Biochemist: The site is a helical surface where aromatic and aliphatic side chains lie among charged and polar ones. How does a nanobody cover the greasy parts without stranding the polar groups? The target is a WD-like domain-containing protein from Sordariomycetes, possibly just one domain of it.

Target: MKLNAIIPLLAWSASAAVIKPDSDTVVLGRRDTYTCNTAHYPSNPNDCNGLYEDIASGTAYANLETASPRTLRRGTCFVSWSDNVVGHSRDLLPYIFNLRNSCIFGQRKSGIVKDVHLYGQSKATAICLSNRGTGCRN

Starting nanobody: QVQLVESGGGLVQPGRSLRLSCAASGYTVRYFPQAWYRQAPGKQRELVASIFSSGSTKYADSVKGRFTISRDNGKNTVYLQMNSLKPEDTAVYYCNVKGTNYWGQGTQVTVSS

Here is the predicted structure of the unmutated complex.
């Protein structure tokens, strides 16, 4: 019955926390495992800021299910994904934000998040932020 | 842990000014686009202003010339200066890391005579 998805009730259910999966959803895959790696760090890490903004503005776009290769680039920075999943490149933005914040900026390392289920779909993908558009494995 | 906390809302008369603040933690505001959105009762949430990592800004037509988005990187804070307020500016104002689902709790702005 909650009308306002902004209200931090069910959709909020968030940090101090609020919302439920339904009862038959044993949440086994809701584990966004972020790993930072010393290899494949972009030589100009500021290119990852530009890549983020290109995707956010629509200047860079991909359909995640059909794109080949599964990557987008700005300069030395690439985002890539491992699997043909339903989604659009803007759906990568929360993960690019976290990879940039935790790995690129926080540790001067490339990064990967595994087991990402966009829109709750059963098929998962890894998402990588690095200096190359290949090698992203879930 | 990413957290955004808005402040500075209130009740003001038309023609007056308010300055909203969004204190951010868990990330560095300089490196990501930040946005202010607003939502009036019964309406969809709408984009008001954006500031990009470059420092460039964009505004909704309805606020252009009256509102200014800015940031203080040393305080990790984003601001919205709202001048010449009108009754139609009445809304809950939210800050957001643009492109993510990271939102503040919102701050109420009410403009009425």
């Amino acid at each position: 019955m909650k009308l306002n998805a902004i209200i931090p009730l069910l959709a909020w259910s968030a940090s101090a926390a609020v919302i439920k999966p339904d009862s038959d959803t044993v949440v086994l895959g809701r584990r966004d495992t972020y790993t930072c790696n010393t290899a494949h760090y972009p030589s100009n890490p500021n290119d990852c800021n530009g890549l983020y903004e290109d995707i956010a503005s629509g200047t860079a776009y991909a359909n995640l299910e059909t794109a080949s290769p599964r990557t987008l680039r700005r300069g030395t920075c690439f985002v890539s994904w491992s699997d043909n999943v339903v989604g659009h490149s803007r759906d990568l933005l929360p993960y690019i934000f976290n990879l940039r914040n935790s790995c690129i900026f926080g540790q001067r390392k490339s990064g990967i998040v595994k087991d990402v289920h966009l829109y709750g779909q059963s098929k998962a993908t890894a998402i990588c932020l690095s200096n190359r558009g290949t090698g992203c494995r879930n | 842990q990413v957290q955004l906390v808005e402040s500075g809302g209130g009740l003001v008369q038309p023609g007056r000014s308010l300055r909203l603040s969004c204190a951010a933690s868990g990330y560095t505001v300089r490196y990501f686009p930040q946005a202010w959105y607003r939502q009036a009762p019964g309406k969809q949430r709408e984009l008001v202003a954006s500031i990009f990592s470059s420092g460039s800004t964009k505004y909704a037509d309805s606020v252009k010339g009256r509102f200014t988005i800015s940031r203080d990187n040393g305080k990790n804070t984003v601001y919205l200066q709202m001048n010449s307020l009108k009754p139609e500016d009445t809304a809950v104002y939210y800050c957001n890391v643009k492109g993510t689902n990271y939102w503040g709790q919102g701050t109420q702005v009410t403009v009425s005579s």

Structural biologist: Structures and outcomes here are all computed rather than measured, with each effect resting on a model's assessment of the interface. Numbering runs sequentially along each chain, not by an antibody scheme.

Biochemist: The first trial is G99Q, in CDR3. What does the binder's Gly99 touch?

Structural biologist: The starting design has no reliable pose, so no partner can be assigned. The substitution is expected to reduce affinity. The variant cannot be placed reliably either, which leaves the cause unknown.

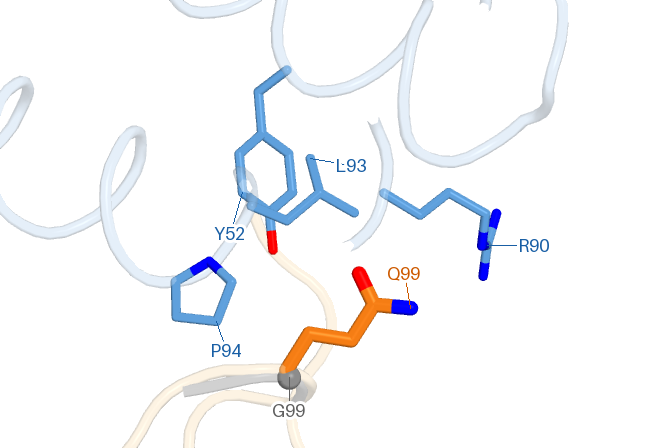
G99Q near target Tyr52, Arg90, Leu93 and Pro94, with the old binder laid onto the new pose; close-ups show the old side chain gray, the new one orange and target residues blue. Only one of the repeated predictions is pictured each time, with dashes for its possible hydrogen bonds; only those that persist from model to model count as bonds in the text.

Biochemist: What about K98R, which keeps a positive charge in CDR3?

Structural biologist: The binder's Lys98 likewise has no assignable contacts. With arginine, the nanobody is predicted to bind more weakly, and its position remains too uncertain to say why.

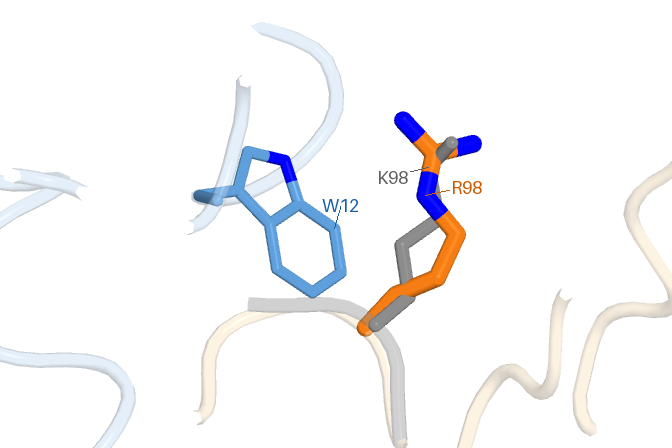
K98R with target Trp12, the old binder laid onto the new pose.

Biochemist: And Y102F, removing a hydroxyl from the same loop?

Structural biologist: Where the binder's Tyr102 sits on the target is unresolved. Losing the hydroxyl is expected to reduce affinity, but without a trustworthy pose I cannot blame a particular hydrogen bond.

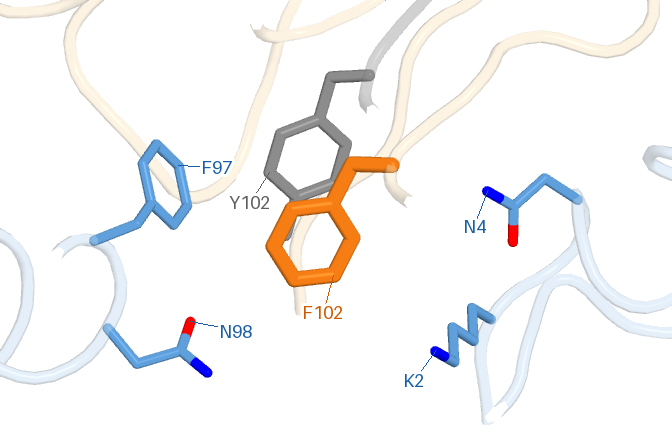
Y102F with target Lys2, Asn4, Phe97 and Asn98.

Biochemist: T100K puts a long, charged side chain into CDR3.

Structural biologist: It replaces the binder's Thr100, whose partners are also unknown. This variant is predicted to bind more weakly and has no settled pose to explain it. The starting design remains the current lead.

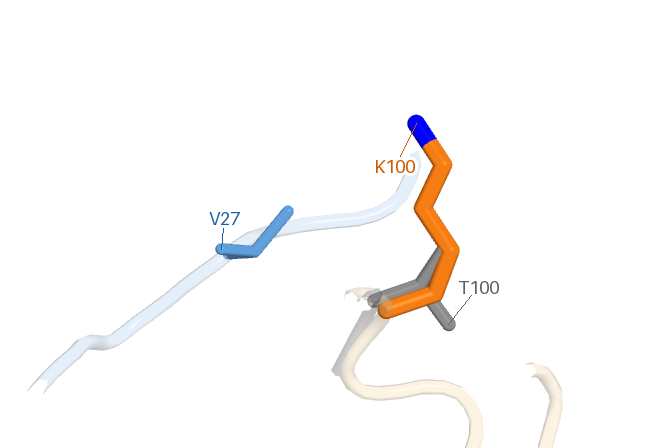
T100K with target Val27, the old binder laid onto the new pose.

Biochemist: What does Y31D do in CDR1?

Structural biologist: It swaps the binder's Tyr31, a ring with no established contacts, for a short acid. That is expected to enhance affinity, and the variant becomes the current lead. A credible pose emerges, with Asp31 resting against target Arg100 and forming a salt bridge to it. The charge pair plausibly helps fix the loop in one place.

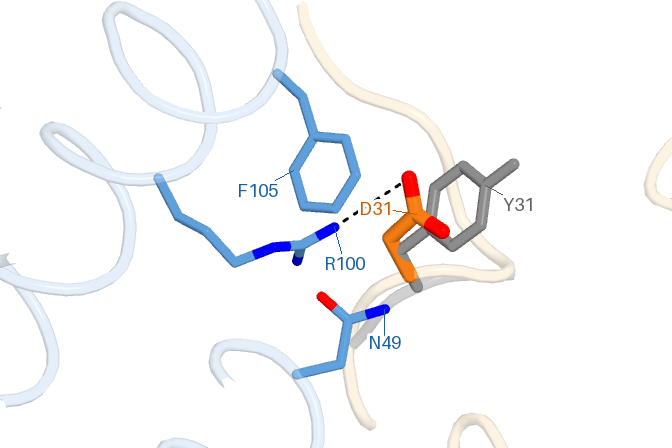
Y31D with target Asn49, Arg100 and Phe105.

Biochemist: Next door, F32V trades a ring for a small branched side chain.

Structural biologist: The binder's Phe32 lies against target Tyr52, Phe97 and Arg100. With valine, the design is predicted to bind much more tightly, so this is carried forward too. Val32 keeps the same partners while the nanobody repositions. Binder Thr100 now meets target Pro94, and binder Tyr102 meets target Asn98. Binder Asp31 moves its packing from target Arg100 to Asn49 but retains the salt bridge. My inference is that phenylalanine is too bulky here, and valine lets the neighbouring loops settle closer.

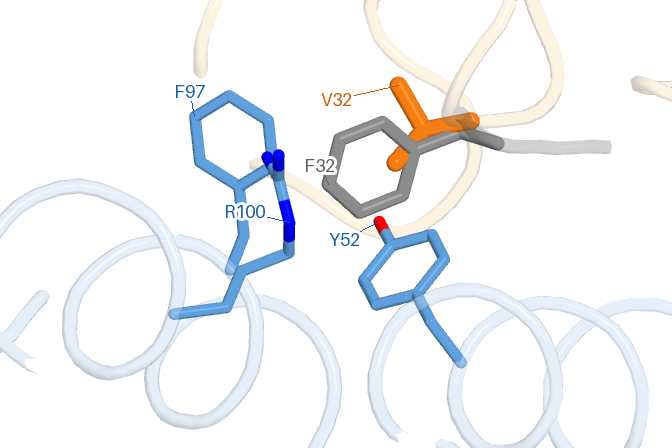
F32V with target Tyr52, Phe97 and Arg100.

Biochemist: Then V97W goes from small to large, in CDR3.

Structural biologist: The binder's Val97 touches the target's Phe97. Tryptophan is expected to reduce affinity sharply, and the current lead stands. The variant no longer has a dependable pose. Probably an indole cannot fit where valine sits, though there is no reliable structure to show a clash.

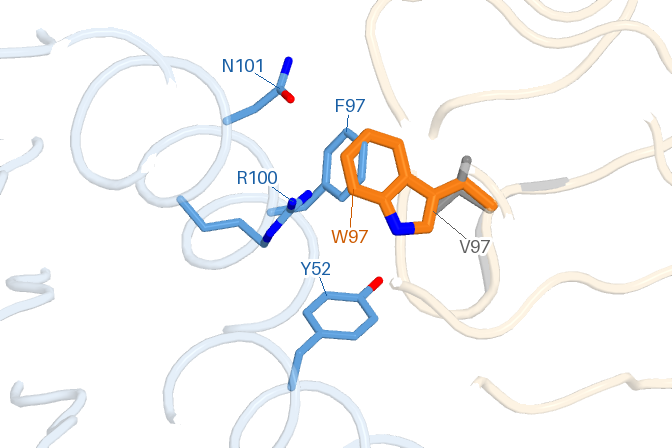
V97W laid onto the earlier design's pose, with target Tyr52, Phe97, Arg100 and Asn101.

Biochemist: How does Y27H fare, exchanging one ring for another in CDR1?

Structural biologist: The binder's Tyr27 also leans on target Phe97. The histidine variant is predicted to bind far more weakly and is set aside. His27 still reaches that ring, but the pose moves. The backbone hydrogen bond from binder Gly26 to target Asn101 disappears, as does the packing of binder Thr100 on target Pro94 and of binder Tyr102 on target Asn98. A new contact between binder Phe52 and target Ser57 does not compensate. Tyrosine's larger ring may hold the nanobody at an angle that suits both CDR1 and CDR3.

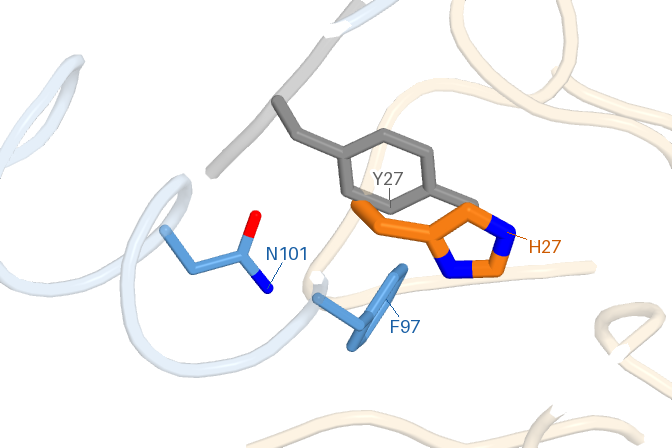
Y27H with target Phe97 and Asn101.

Biochemist: Back at binder position 98, what happens with K98Y?

Structural biologist: In the current lead, Lys98 makes a backbone hydrogen bond to target Tyr52. Tyrosine is expected to enhance affinity, and this design takes over as the current lead. Tyr98 preserves the bond and adds packing against target Ala56, while a change in pose brings binder Phe52 onto target Ser57. A ring probably covers alanine's methyl group better than a flexible, charged chain does. Arginine's earlier result fits that idea, although it comes from a design without a clear pose.

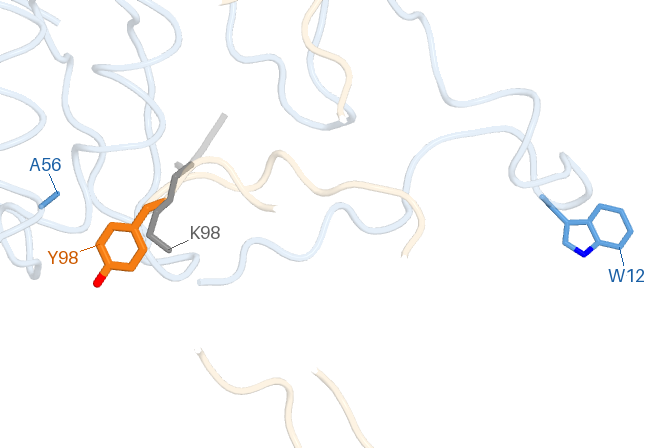
K98Y with target Trp12 and Ala56.

Biochemist: D31G removes the side chain at binder position 31 altogether.

Structural biologist: Asp31 lies against target Asn49 and pairs with target Arg100. Without it the nanobody is predicted to bind more weakly, so aspartate stays. Gly31 only grazes target Asn49 and Glu53, and the salt bridge is gone. As the pose adjusts, binder Gly26 loses its bond to target Asn101 and binder Val32 leaves target Tyr52. Since both tyrosine and glycine fare worse, the acid itself seems useful, though glycine may also loosen the loop.

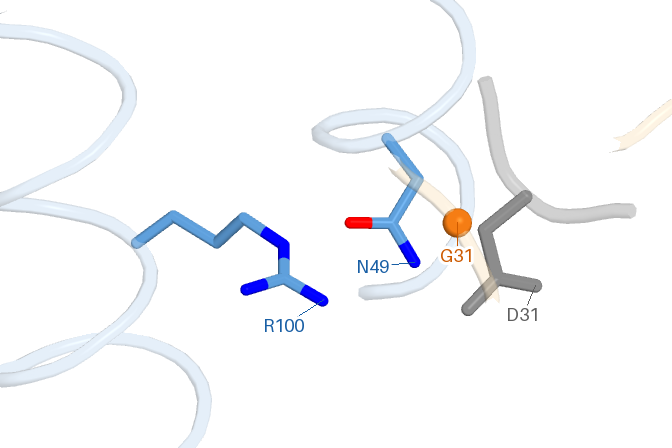
D31G with target Asn49 and Arg100.

Biochemist: What about F52V, in CDR2?

Structural biologist: The binder's Phe52 spreads across target Glu53, Ala56 and Ser57. Shrinking it is expected to reduce affinity, and it is not kept. Val52 just brushes target Glu53, and in the altered pose binder Val32 loses target Tyr52. Valine appears too short to span this stretch of helix.

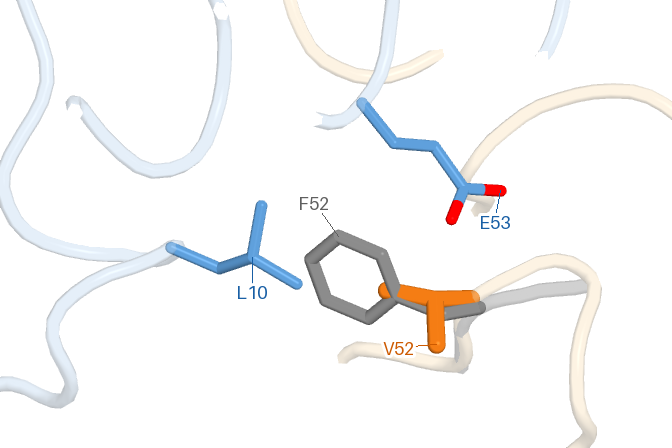
F52V with target Leu10 and Glu53, the old binder laid onto the new pose.

Biochemist: R30S takes a positive charge out of CDR1.

Structural biologist: The binder's Arg30 has no persistent partner on the target. Predicted affinity is essentially unchanged, and the current lead stays. The pose moves, but Ser30 finds no lasting contact either, so this side chain seems to contribute little.

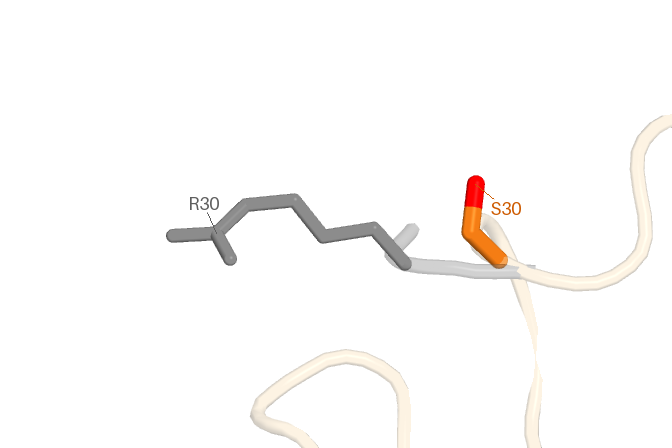
R30S, with no target residue close enough to draw.

Biochemist: And T28S, removing a methyl group nearby?

Structural biologist: The binder's Thr28 also lacks a consistent contact. The variant is predicted to bind about as tightly as the current lead and does not replace it. Despite some repositioning, Ser28 stays clear of the target, which suggests the methyl has nothing there to cover.

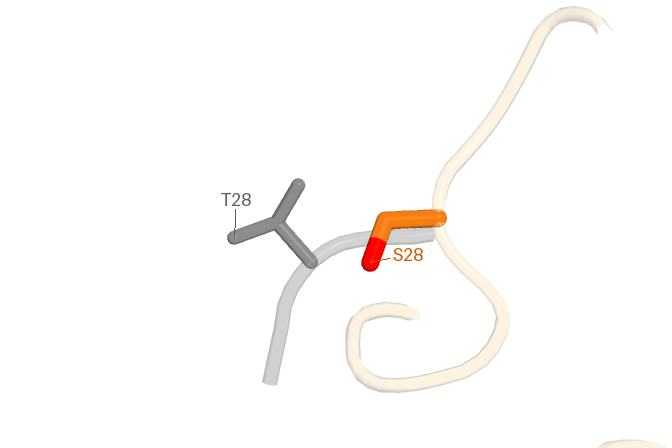
T28S, with no target residue near enough to show.

Biochemist: What does S54G do in CDR2?

Structural biologist: The binder's Ser54 only skims target Glu53. Glycine is expected to leave affinity much as it is, so serine remains. The pose changes, yet Gly54 makes the same glancing contact. The hydroxyl appears dispensable.

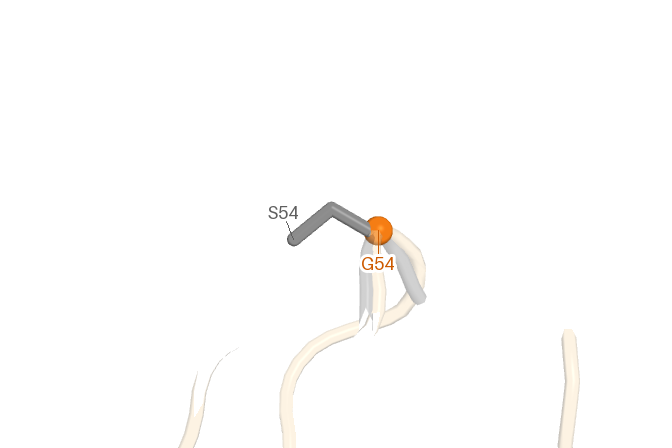
S54G, the old binder laid onto the new pose, with no target residue in drawing range.

Biochemist: F52Q offers a longer, polar side chain at binder position 52.

Structural biologist: Again it replaces the ring covering target Glu53, Ala56 and Ser57. The substitution is expected to reduce affinity greatly, and Phe52 stays. Gln52 packs against target Glu53 alone, the nanobody shifts, and binder Val32 again parts from target Tyr52. Taken with valine, this suggests a need for a broad, nonpolar face. Glutamine may fare worse still because its amide gives up water without gaining a hydrogen bond.

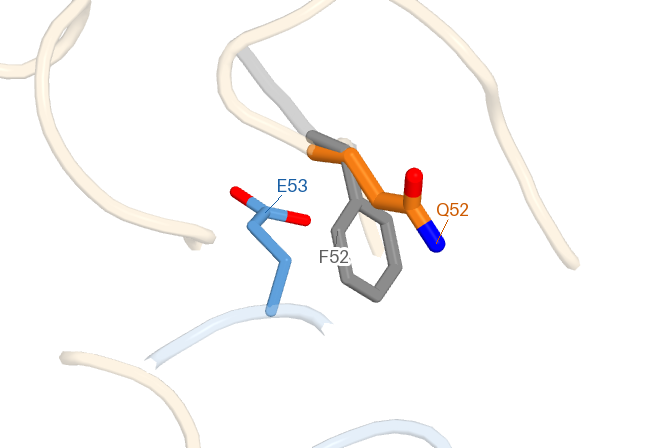
F52Q with target Glu53, the old binder laid onto the new pose.

Biochemist: How about P33I, which stays nonpolar in CDR1?

Structural biologist: The binder's Pro33 nestles against target Tyr52 and Glu53. With isoleucine the design is predicted to bind much more weakly, so proline is retained. Ile33 touches the same residues, but the pose changes around it. Binder Asp31 exchanges its salt bridge with target Arg100 for a backbone hydrogen bond, binder Val32 loses that arginine, and binder Phe52 slips off target Ser57. Proline's compact ring and restricted backbone probably keep the preceding residues aimed at the arginine.

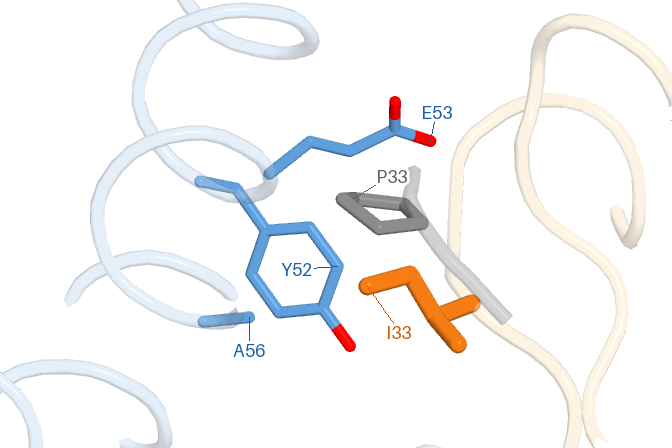
P33I with target Tyr52, Glu53 and Ala56.

Biochemist: And Y27L, an aliphatic side chain at binder position 27?

Structural biologist: It replaces the tyrosine resting on target Phe97. Leucine is expected to reduce affinity substantially, leaving the current lead in place. Leu27 still contacts that ring, but binder Val32 loses target Tyr52 as the pose moves. Histidine and leucine both keep the local contact while disturbing others, so tyrosine's size and flat shape seem to matter beyond simply touching.

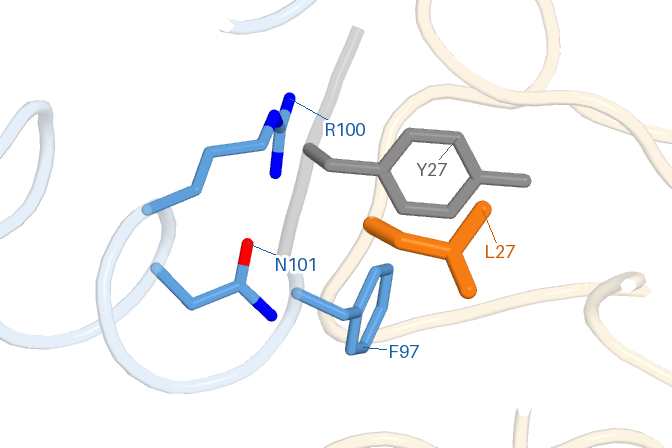
Y27L with target Phe97, Arg100 and Asn101.

Biochemist: Which design comes out best overall?

Structural biologist: The one carrying Y31D/F32V/K98Y. It is predicted to bind far more tightly than the starting nanobody, and its interface is modelled with confidence.

Final nanobody: QVQLVESGGGLVQPGRSLRLSCAASGYTVRDVPQAWYRQAPGKQRELVASIFSSGSTKYADSVKGRFTISRDNGKNTVYLQMNSLKPEDTAVYYCNVYGTNYWGQGTQVTVSS

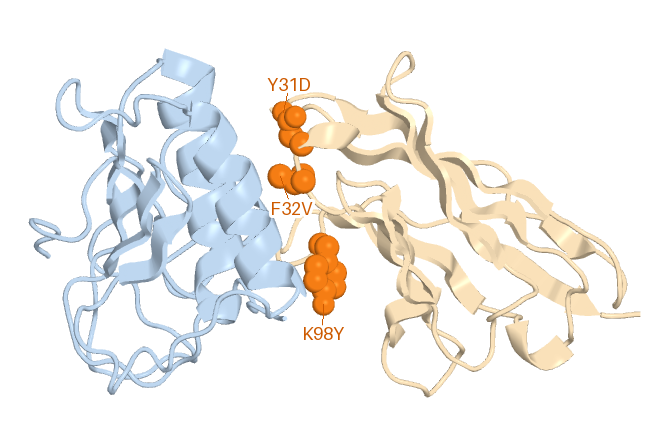
The whole final complex, with the target pale blue, the binder pale orange and side chains that differ from the start as orange spheres.

Biochemist: So what does this target want from a binder?

Structural biologist: The predictions favor a closely fitted, largely nonpolar cover for target Phe97, supplied by binder Val2, Tyr27, Val32, Val97, Thr100 and Tyr102. Size matters in both directions: a large aromatic at binder position 27, but compact valines at 32 and 97. They also favor an acid at binder position 31 facing target Arg100, proline at 33 against target Tyr52 and Glu53, and aromatic rings at binder positions 52 and 98 over the helix around target Ala56.

Modelled hydrogen bonds complete the interface: binder Gly26 to target Asn101, binder Ser53 to target Glu53, binder Tyr98's backbone to target Tyr52, and binder Tyr102 to target Asn98. Binder positions 28, 30 and 54 tolerate the smaller residues tried. The changes to avoid are bulk at binder positions 32 and 97, smaller or nonaromatic replacements at 27 and 52, and loss of the acid at 31 or the proline at 33.